# Nanobody swaps against AlkB

A tyrosine on a β-strand is the landmark of this site on AlkB, an alpha-ketoglutarate-dependent dioxygenase from Gammaproteobacteria. The site also takes in the target's N-terminal loop, several nonpolar side chains, and the end of a helix followed by an aspartate. The binder is a 124-residue nanobody.

Target sequence: MQISDLYLLNLPQASVYYLPNWLNASRASDLEQRLRDELDWHQGDVKVFGRWHKTPRLQAWHGDPDVQYRYSGKTLNAMPWTPALDNLRFELQKMDIATNAVLANLYRDGNDKMGWHSDNEPELGEQPVIASVSLGAERDFLLRHRKLQHKCSLTLKHGSLLVMSGDTQHYWQHSLPVRKKVSESRINLTFRRLRD

Starting nanobody: QVQLQESGGGLVQAGDSLRLSCAASGRTNRLLVMGWFRQAPGKEREFVAGISLITGVPHYADFVKGRFTISRDNVKNTVYLQMNSLKPEDTAVYYCAAADRFGDYYDPDSYDYWGQGTQVTVSS

Numbering runs sequentially along each chain and follows no antibody scheme, and the landmark tyrosine is target Y17. All structures and outcomes here are computed predictions, not measurements. Each mutant is made from the best design so far, the incumbent, and compared with it.

## I54→T/F102→Y/Y105→G

In CDR2, I54 rests against target L6, Y17 and V163. In CDR3, F102 lies on target M95 and D96, and Y105 hydrogen-bonds to D96. The predicted interaction suffers badly in this mutant. It cannot be placed reliably on the target, so lost nonpolar contact and a lost hydrogen bond are only plausible causes.

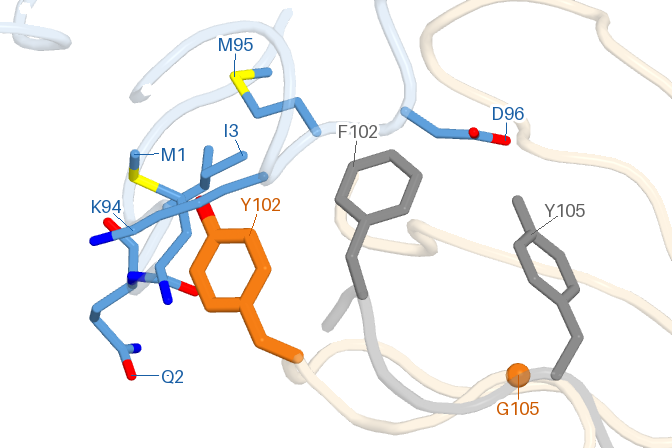
F102→Y/Y105→G laid onto the incumbent's pose near target K94, M95 and D96, with old side chains gray, new ones orange and target residues blue. Each close-up shows one of several predicted models, with close polar atoms joined by dashes; the text goes by what most predictions agree on, which may be fewer bonds.

## L53→Y/F102→W

L53 in CDR2 hydrogen-bonds through its backbone to target Y17, while F102 meets target M95 and D96. Modelled binding deteriorates against the incumbent. No dependable pose emerges, though one or both larger rings may fit poorly.

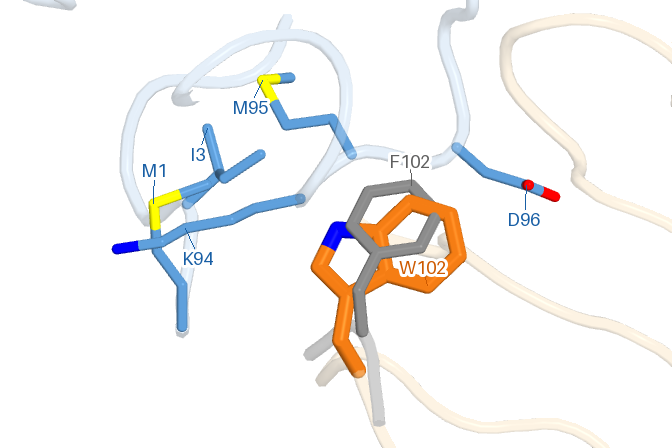
F102→W beside target I3, K94, M95 and D96.

## F102→N/Y105→S

Both original CDR3 aromatics contact target D96, and F102 also covers target M95. The swaps appear to impair predicted binding severely. The new contacts are uncertain, but short polar side chains probably cannot match the surface and reach of the rings.

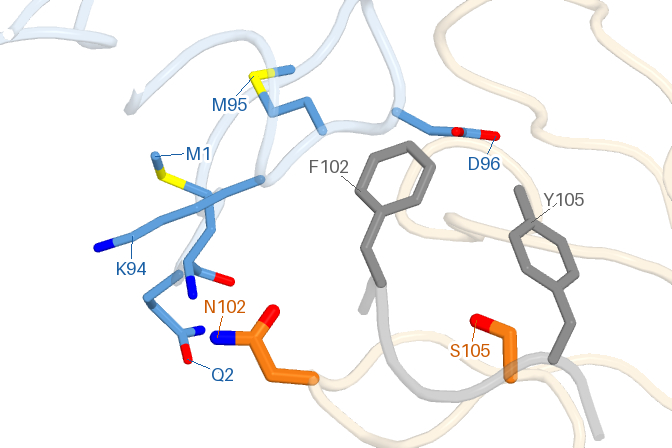
F102→N/Y105→S overlaid on the incumbent's pose near target K94, M95 and D96.

## N29→G/F102→L

N29 in CDR1 grazes target L6, and F102 sits at the helix end by target M95. We'd expect binding to be far weaker than the incumbent's. The pose is unresolved. Leucine may be a poor substitute for a flat ring, or glycine may loosen CDR1.

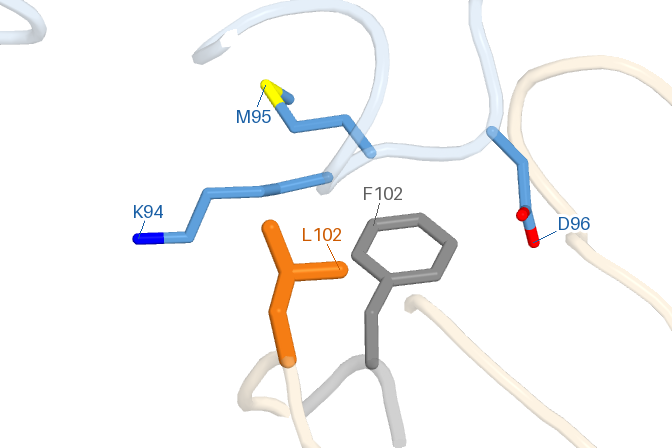
F102→L beside target K94, M95 and D96.

## Y105→T/S110→G

Y105 hydrogen-bonds to target D96, whereas S110, also in CDR3, has no lasting contact. This mutant is predicted to bind far more weakly than the incumbent. Its placement is unclear, but threonine is probably too short to reach the aspartate, and glycine could unsettle the loop.

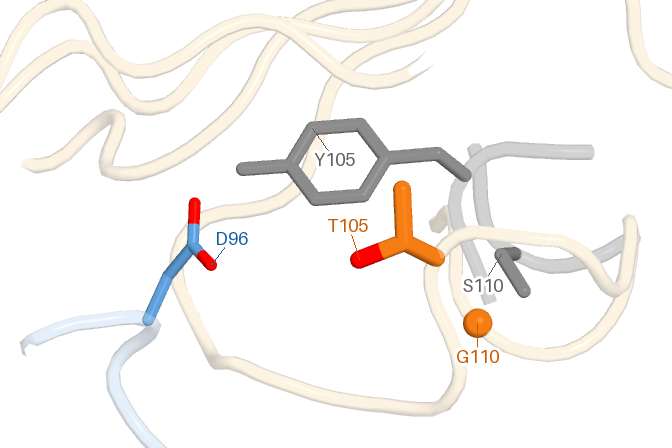
Y105→T/S110→G shown with target D96.

## I54→L/D100→E

I54 sits among target L6, Y17 and V163, with its backbone hydrogen-bonded to target S165. D100 in CDR3 has no regular partner. As modelled, the mutant sticks to the target far better and becomes the incumbent, carrying both swaps forward.

L54 keeps the backbone bond and the contacts with target L6 and Y17, but trades V163 for M95. E100 brushes target I3, and binder R30 loses its hydrogen bond to the backbone of target S4. Leucine branches farther from the backbone than isoleucine and may suit this nonpolar patch better, although neither swap is tested alone.

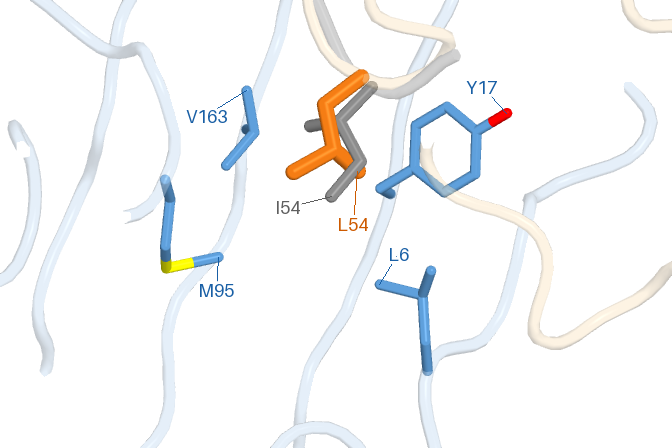
I54→L among target L6, Y17, M95 and V163.

## L54→T/F102→L

L54 contacts target L6, Y17 and M95, and F102 contacts target M95 and D96. The computed interaction suffers greatly. There is no trustworthy pose to inspect, but both swaps shrink the nonpolar surface available to the methionine, which may explain the loss.

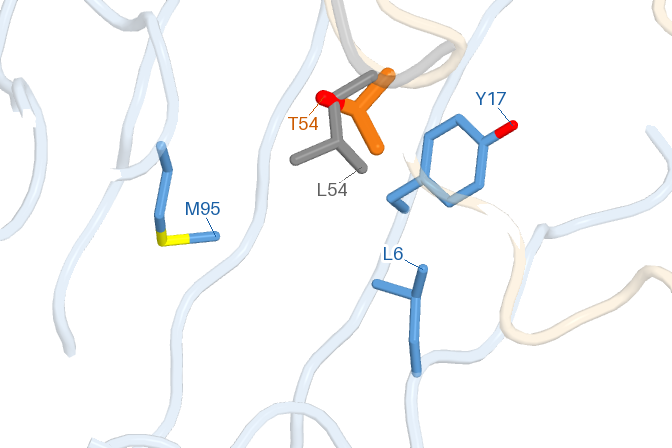
L54→T laid onto the incumbent's pose among target L6, Y17 and M95.

## R30→T/L54→G

R30 in CDR1 just reaches target S4, while L54 occupies the patch beside target Y17. Predicted binding deteriorates sharply against the incumbent. The mutant's position is uncertain, but glycine would presumably leave that patch uncovered and make CDR2 more flexible.

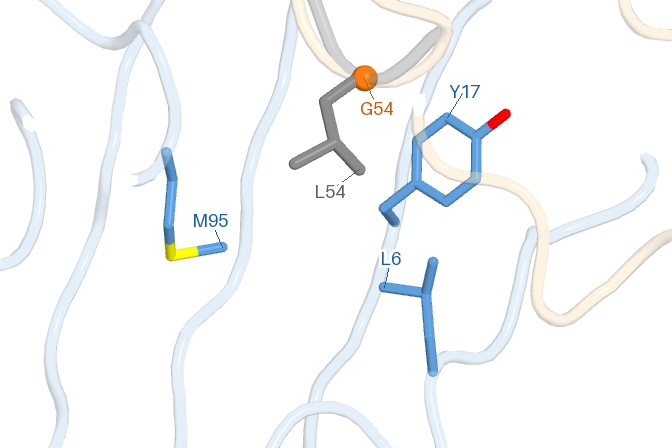
L54→G overlaid on the incumbent's pose with target L6, Y17 and M95.

## L54→I/H59→R

L54 touches target L6, Y17 and M95, and H59 in CDR2 hydrogen-bonds to target D96. The pair appears to impair modelled binding greatly.

I54 returns to target V163 in place of M95, and R59 forms a salt bridge with target D96. An attractive charge pair is thus no guarantee of a better design. The result fits a preference for leucine at binder position 54, though arginine may carry its own cost.

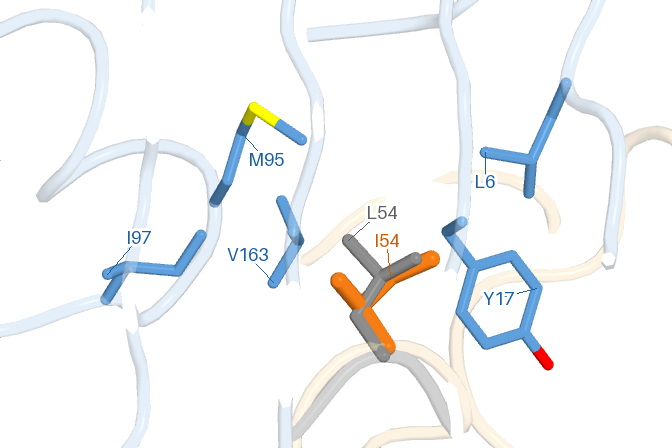
L54→I among target L6, Y17, M95, I97 and V163.

## L53→W/T55→G

The backbone of L53 bonds to target Y17, and T55 in CDR2 nestles against target I97 and V129. We'd expect weaker binding than the incumbent's.

W53 hydrogen-bonds to target Y17, and binder S52 and Y105 settle against target D96, but G55 only skims target V129 and S165. Losing the threonine's packing may outweigh those gains.

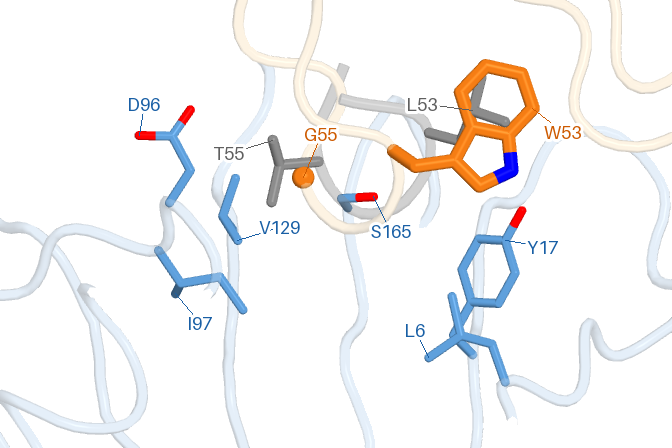
L53→W/T55→G with target Y17, I97, V129 and S165.

## L32→M/H59→Q/Y105→F

L32 in CDR1 leans on target I3, while H59 and Y105 both hydrogen-bond to target D96. This mutant is computed to bind more weakly than the incumbent.

M32 extends its contact to target L6, binder R30 gains a salt bridge with target D5, and framework N74 moves its hydrogen bond from target Y17 to S15. However, Q59 hardly reaches target D96, and F105, lacking the hydroxyl, has no stable contact. Leaving the aspartate without these hydrogen bonds is a likely cost.

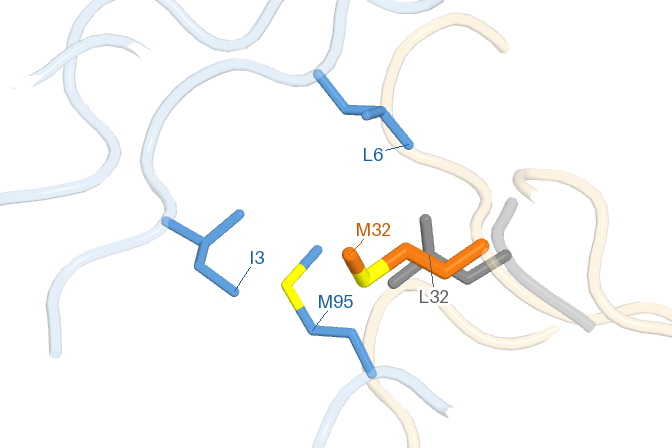
L32→M beside target I3, L6 and M95.

## R30→H/T55→W/E100→W

R30 and E100 lightly touch target S4 and I3 respectively, and T55 lies against target I97 and V129. The binder bearing these swaps is predicted to stick far worse than the incumbent.

H30 and W100 make no lasting contact. W55 spreads over target Y17, D96, I97 and V163 and hydrogen-bonds to the M95 backbone. The pose shifts, and although Y105 gains packing against target D96, binder L53, L54 and H59 lose their hydrogen bonds to target Y17, S165 and D96. The bulky W55 may be levering CDR2 out of place.

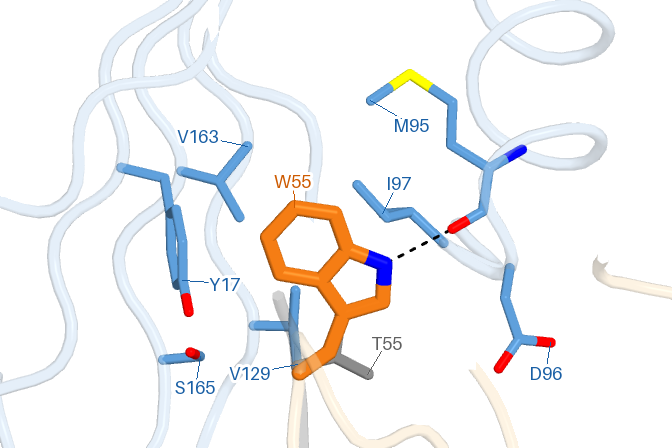
T55→W among target Y17, M95, D96, I97 and V163.

## S52→K/F102→S

S52 in CDR2 makes glancing contact with target D96, and F102 covers target M95 and D96. The modelled interaction suffers heavily. No reliable pose is found, so the cause is open: serine gives up the ring's surface, and lysine may be too long for this spot despite its complementary charge.

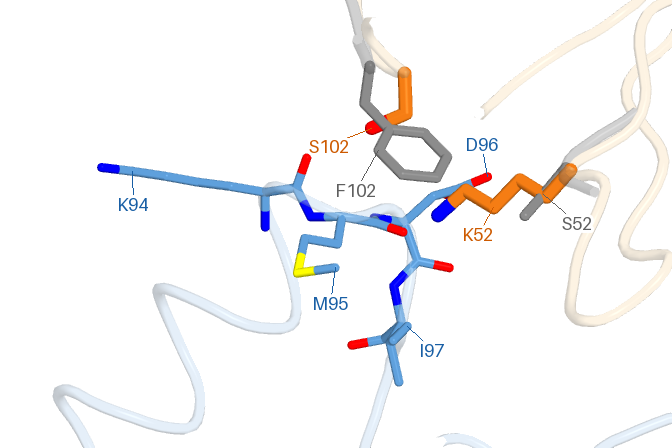
S52→K/F102→S laid onto the incumbent's pose near target K94, M95, D96 and I97.

## L53→I/L54→H/F102→H

L53 bonds through its backbone to target Y17, while L54 and F102 both press against target M95. Computed binding deteriorates steeply against the incumbent. The contacts cannot be assigned, but histidine is plausibly too polar for either position beside the methionine.

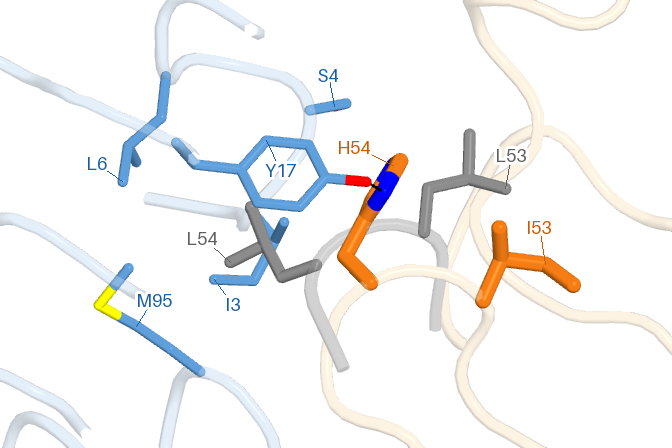
L53→I/L54→H with target L6, Y17 and M95.

## L32→Y/L53→V

L32 rests on target I3, and L53 meets target Y17 through a backbone hydrogen bond. The swaps appear to improve predicted binding, and both pass into the new incumbent.

Y32 hydrogen-bonds to the backbone of target S4 and lies against target L6 and L19, while V53 packs against target Y17. Binder N29 gains a backbone-to-backbone hydrogen bond with target L6, and R30 a salt bridge with target D5. Framework R72 exchanges its bonds to target S15 and S165 for one to Y17. Tyrosine offers both a ring and a hydroxyl, which may help CDR1 grip the N-terminal loop, but the compact valine could contribute too.

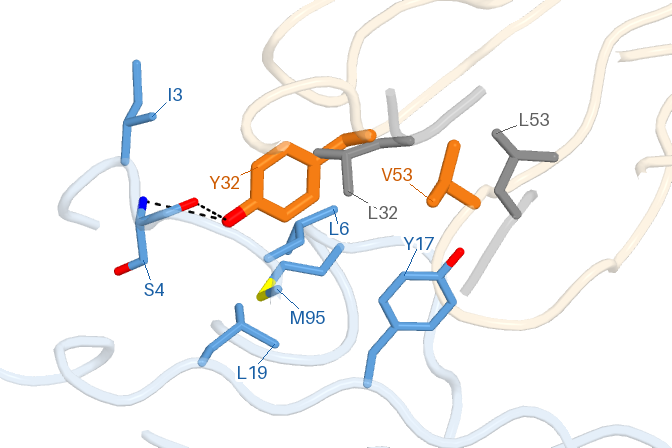
L32→Y/L53→V among target I3, S4, L6, Y17 and L19.

## M34→S/V57→T/D109→S

M34 in CDR1, V57 in CDR2 and D109 in CDR3 all lack a steady partner on the target. We'd expect this mutant to bind more strongly, and it becomes the incumbent with all three swaps.

T57 makes faint contact with target D96, S34 and S109 still have no lasting contact, and binder R72 loses its bond to target Y17. These contacts do not explain the gain.

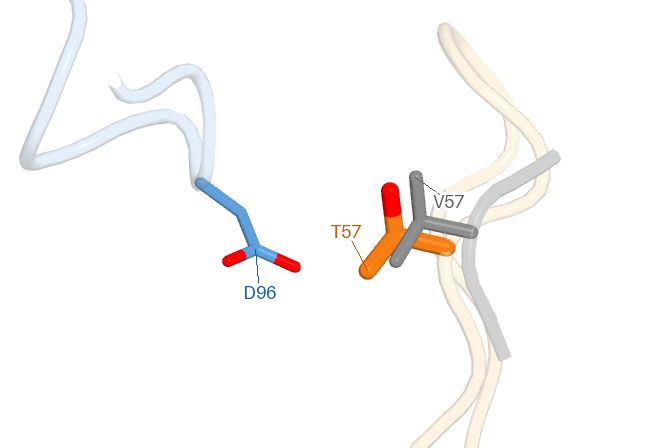
V57→T beside target D96.

## L54→I/E100→T/Y105→D

L54 now contacts target L6 and Y17, E100 grazes target I3, and Y105 both hydrogen-bonds to target D96 and lies against it. This mutant is predicted to bind far more weakly than the incumbent.

I54 adds target V163, T100 rests on target I3, and binder N29 and Y32 gain contact with target D5 and M95 respectively. D105, however, holds no contact. Replacing the aspartate's hydrogen-bond partner with a like charge probably hurts, and isoleucine may again fit less well.

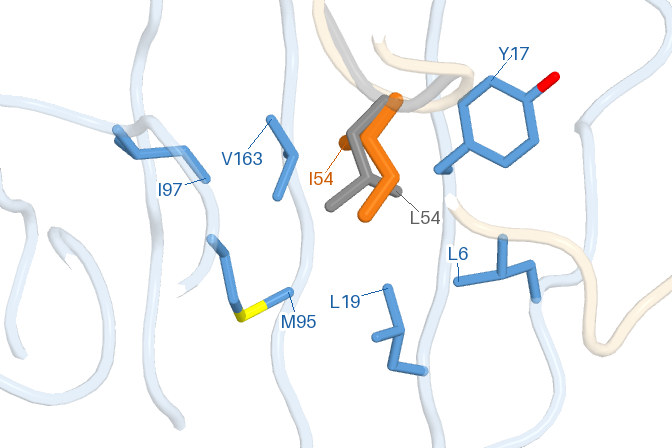
L54→I among target L6, Y17, M95 and V163.

## The resulting design

The best design carries L32→Y/M34→S/L53→V/I54→L/V57→T/D100→E/D109→S. It is predicted to bind far better than the starting nanobody, and its interface is modelled with confidence.

Final sequence: QVQLQESGGGLVQAGDSLRLSCAASGRTNRLYVSGWFRQAPGKEREFVAGISVLTGTPHYADFVKGRFTISRDNVKNTVYLQMNSLKPEDTAVYYCAAAERFGDYYDPSSYDYWGQGTQVTVSS

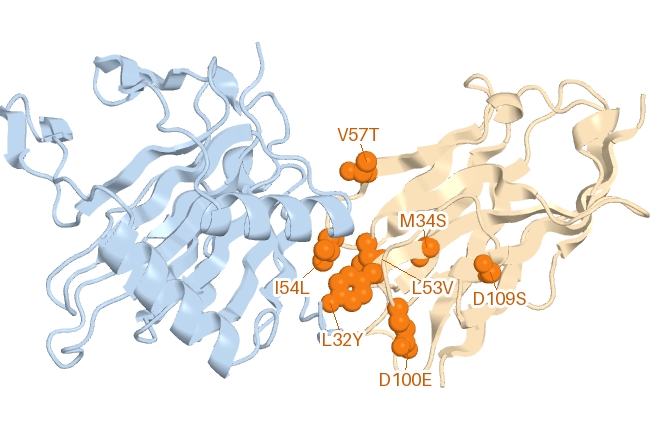
The whole final complex, with the target pale blue, the binder pale orange and side chains that differ from the start as orange spheres.

## What AlkB wants from a binder

Every mutant combines swaps, so preferences at single positions are inferences. Around target Y17, the predictions favor modestly sized CDR2 side chains: valine at 53, leucine at 54 with its backbone bonded to target S165, and threonine at 55 against target I97 and V129. Framework N74 adds a hydrogen bond to the tyrosine.

At the helix end, they favor phenylalanine at binder 102 across target K94, M95 and D96, with H59 and Y105 as hydrogen-bond partners for the aspartate. Along the N-terminal loop, the favored design uses tyrosine at 32, a backbone bond from N29 to target L6, salt bridges from R27 and R30 to target D5, and R101 against target I3.

The predictions argue against replacing binder H59, F102 or Y105, since every mutant that does so fares worse, even with a similar side chain. They also disfavor designs with glycine, a polar residue or isoleucine at 54, a large aromatic at 53, or either glycine or tryptophan at 55. Added contacts do not appear to compensate for disturbing the fit around target Y17 or the hydrogen bonds to target D96.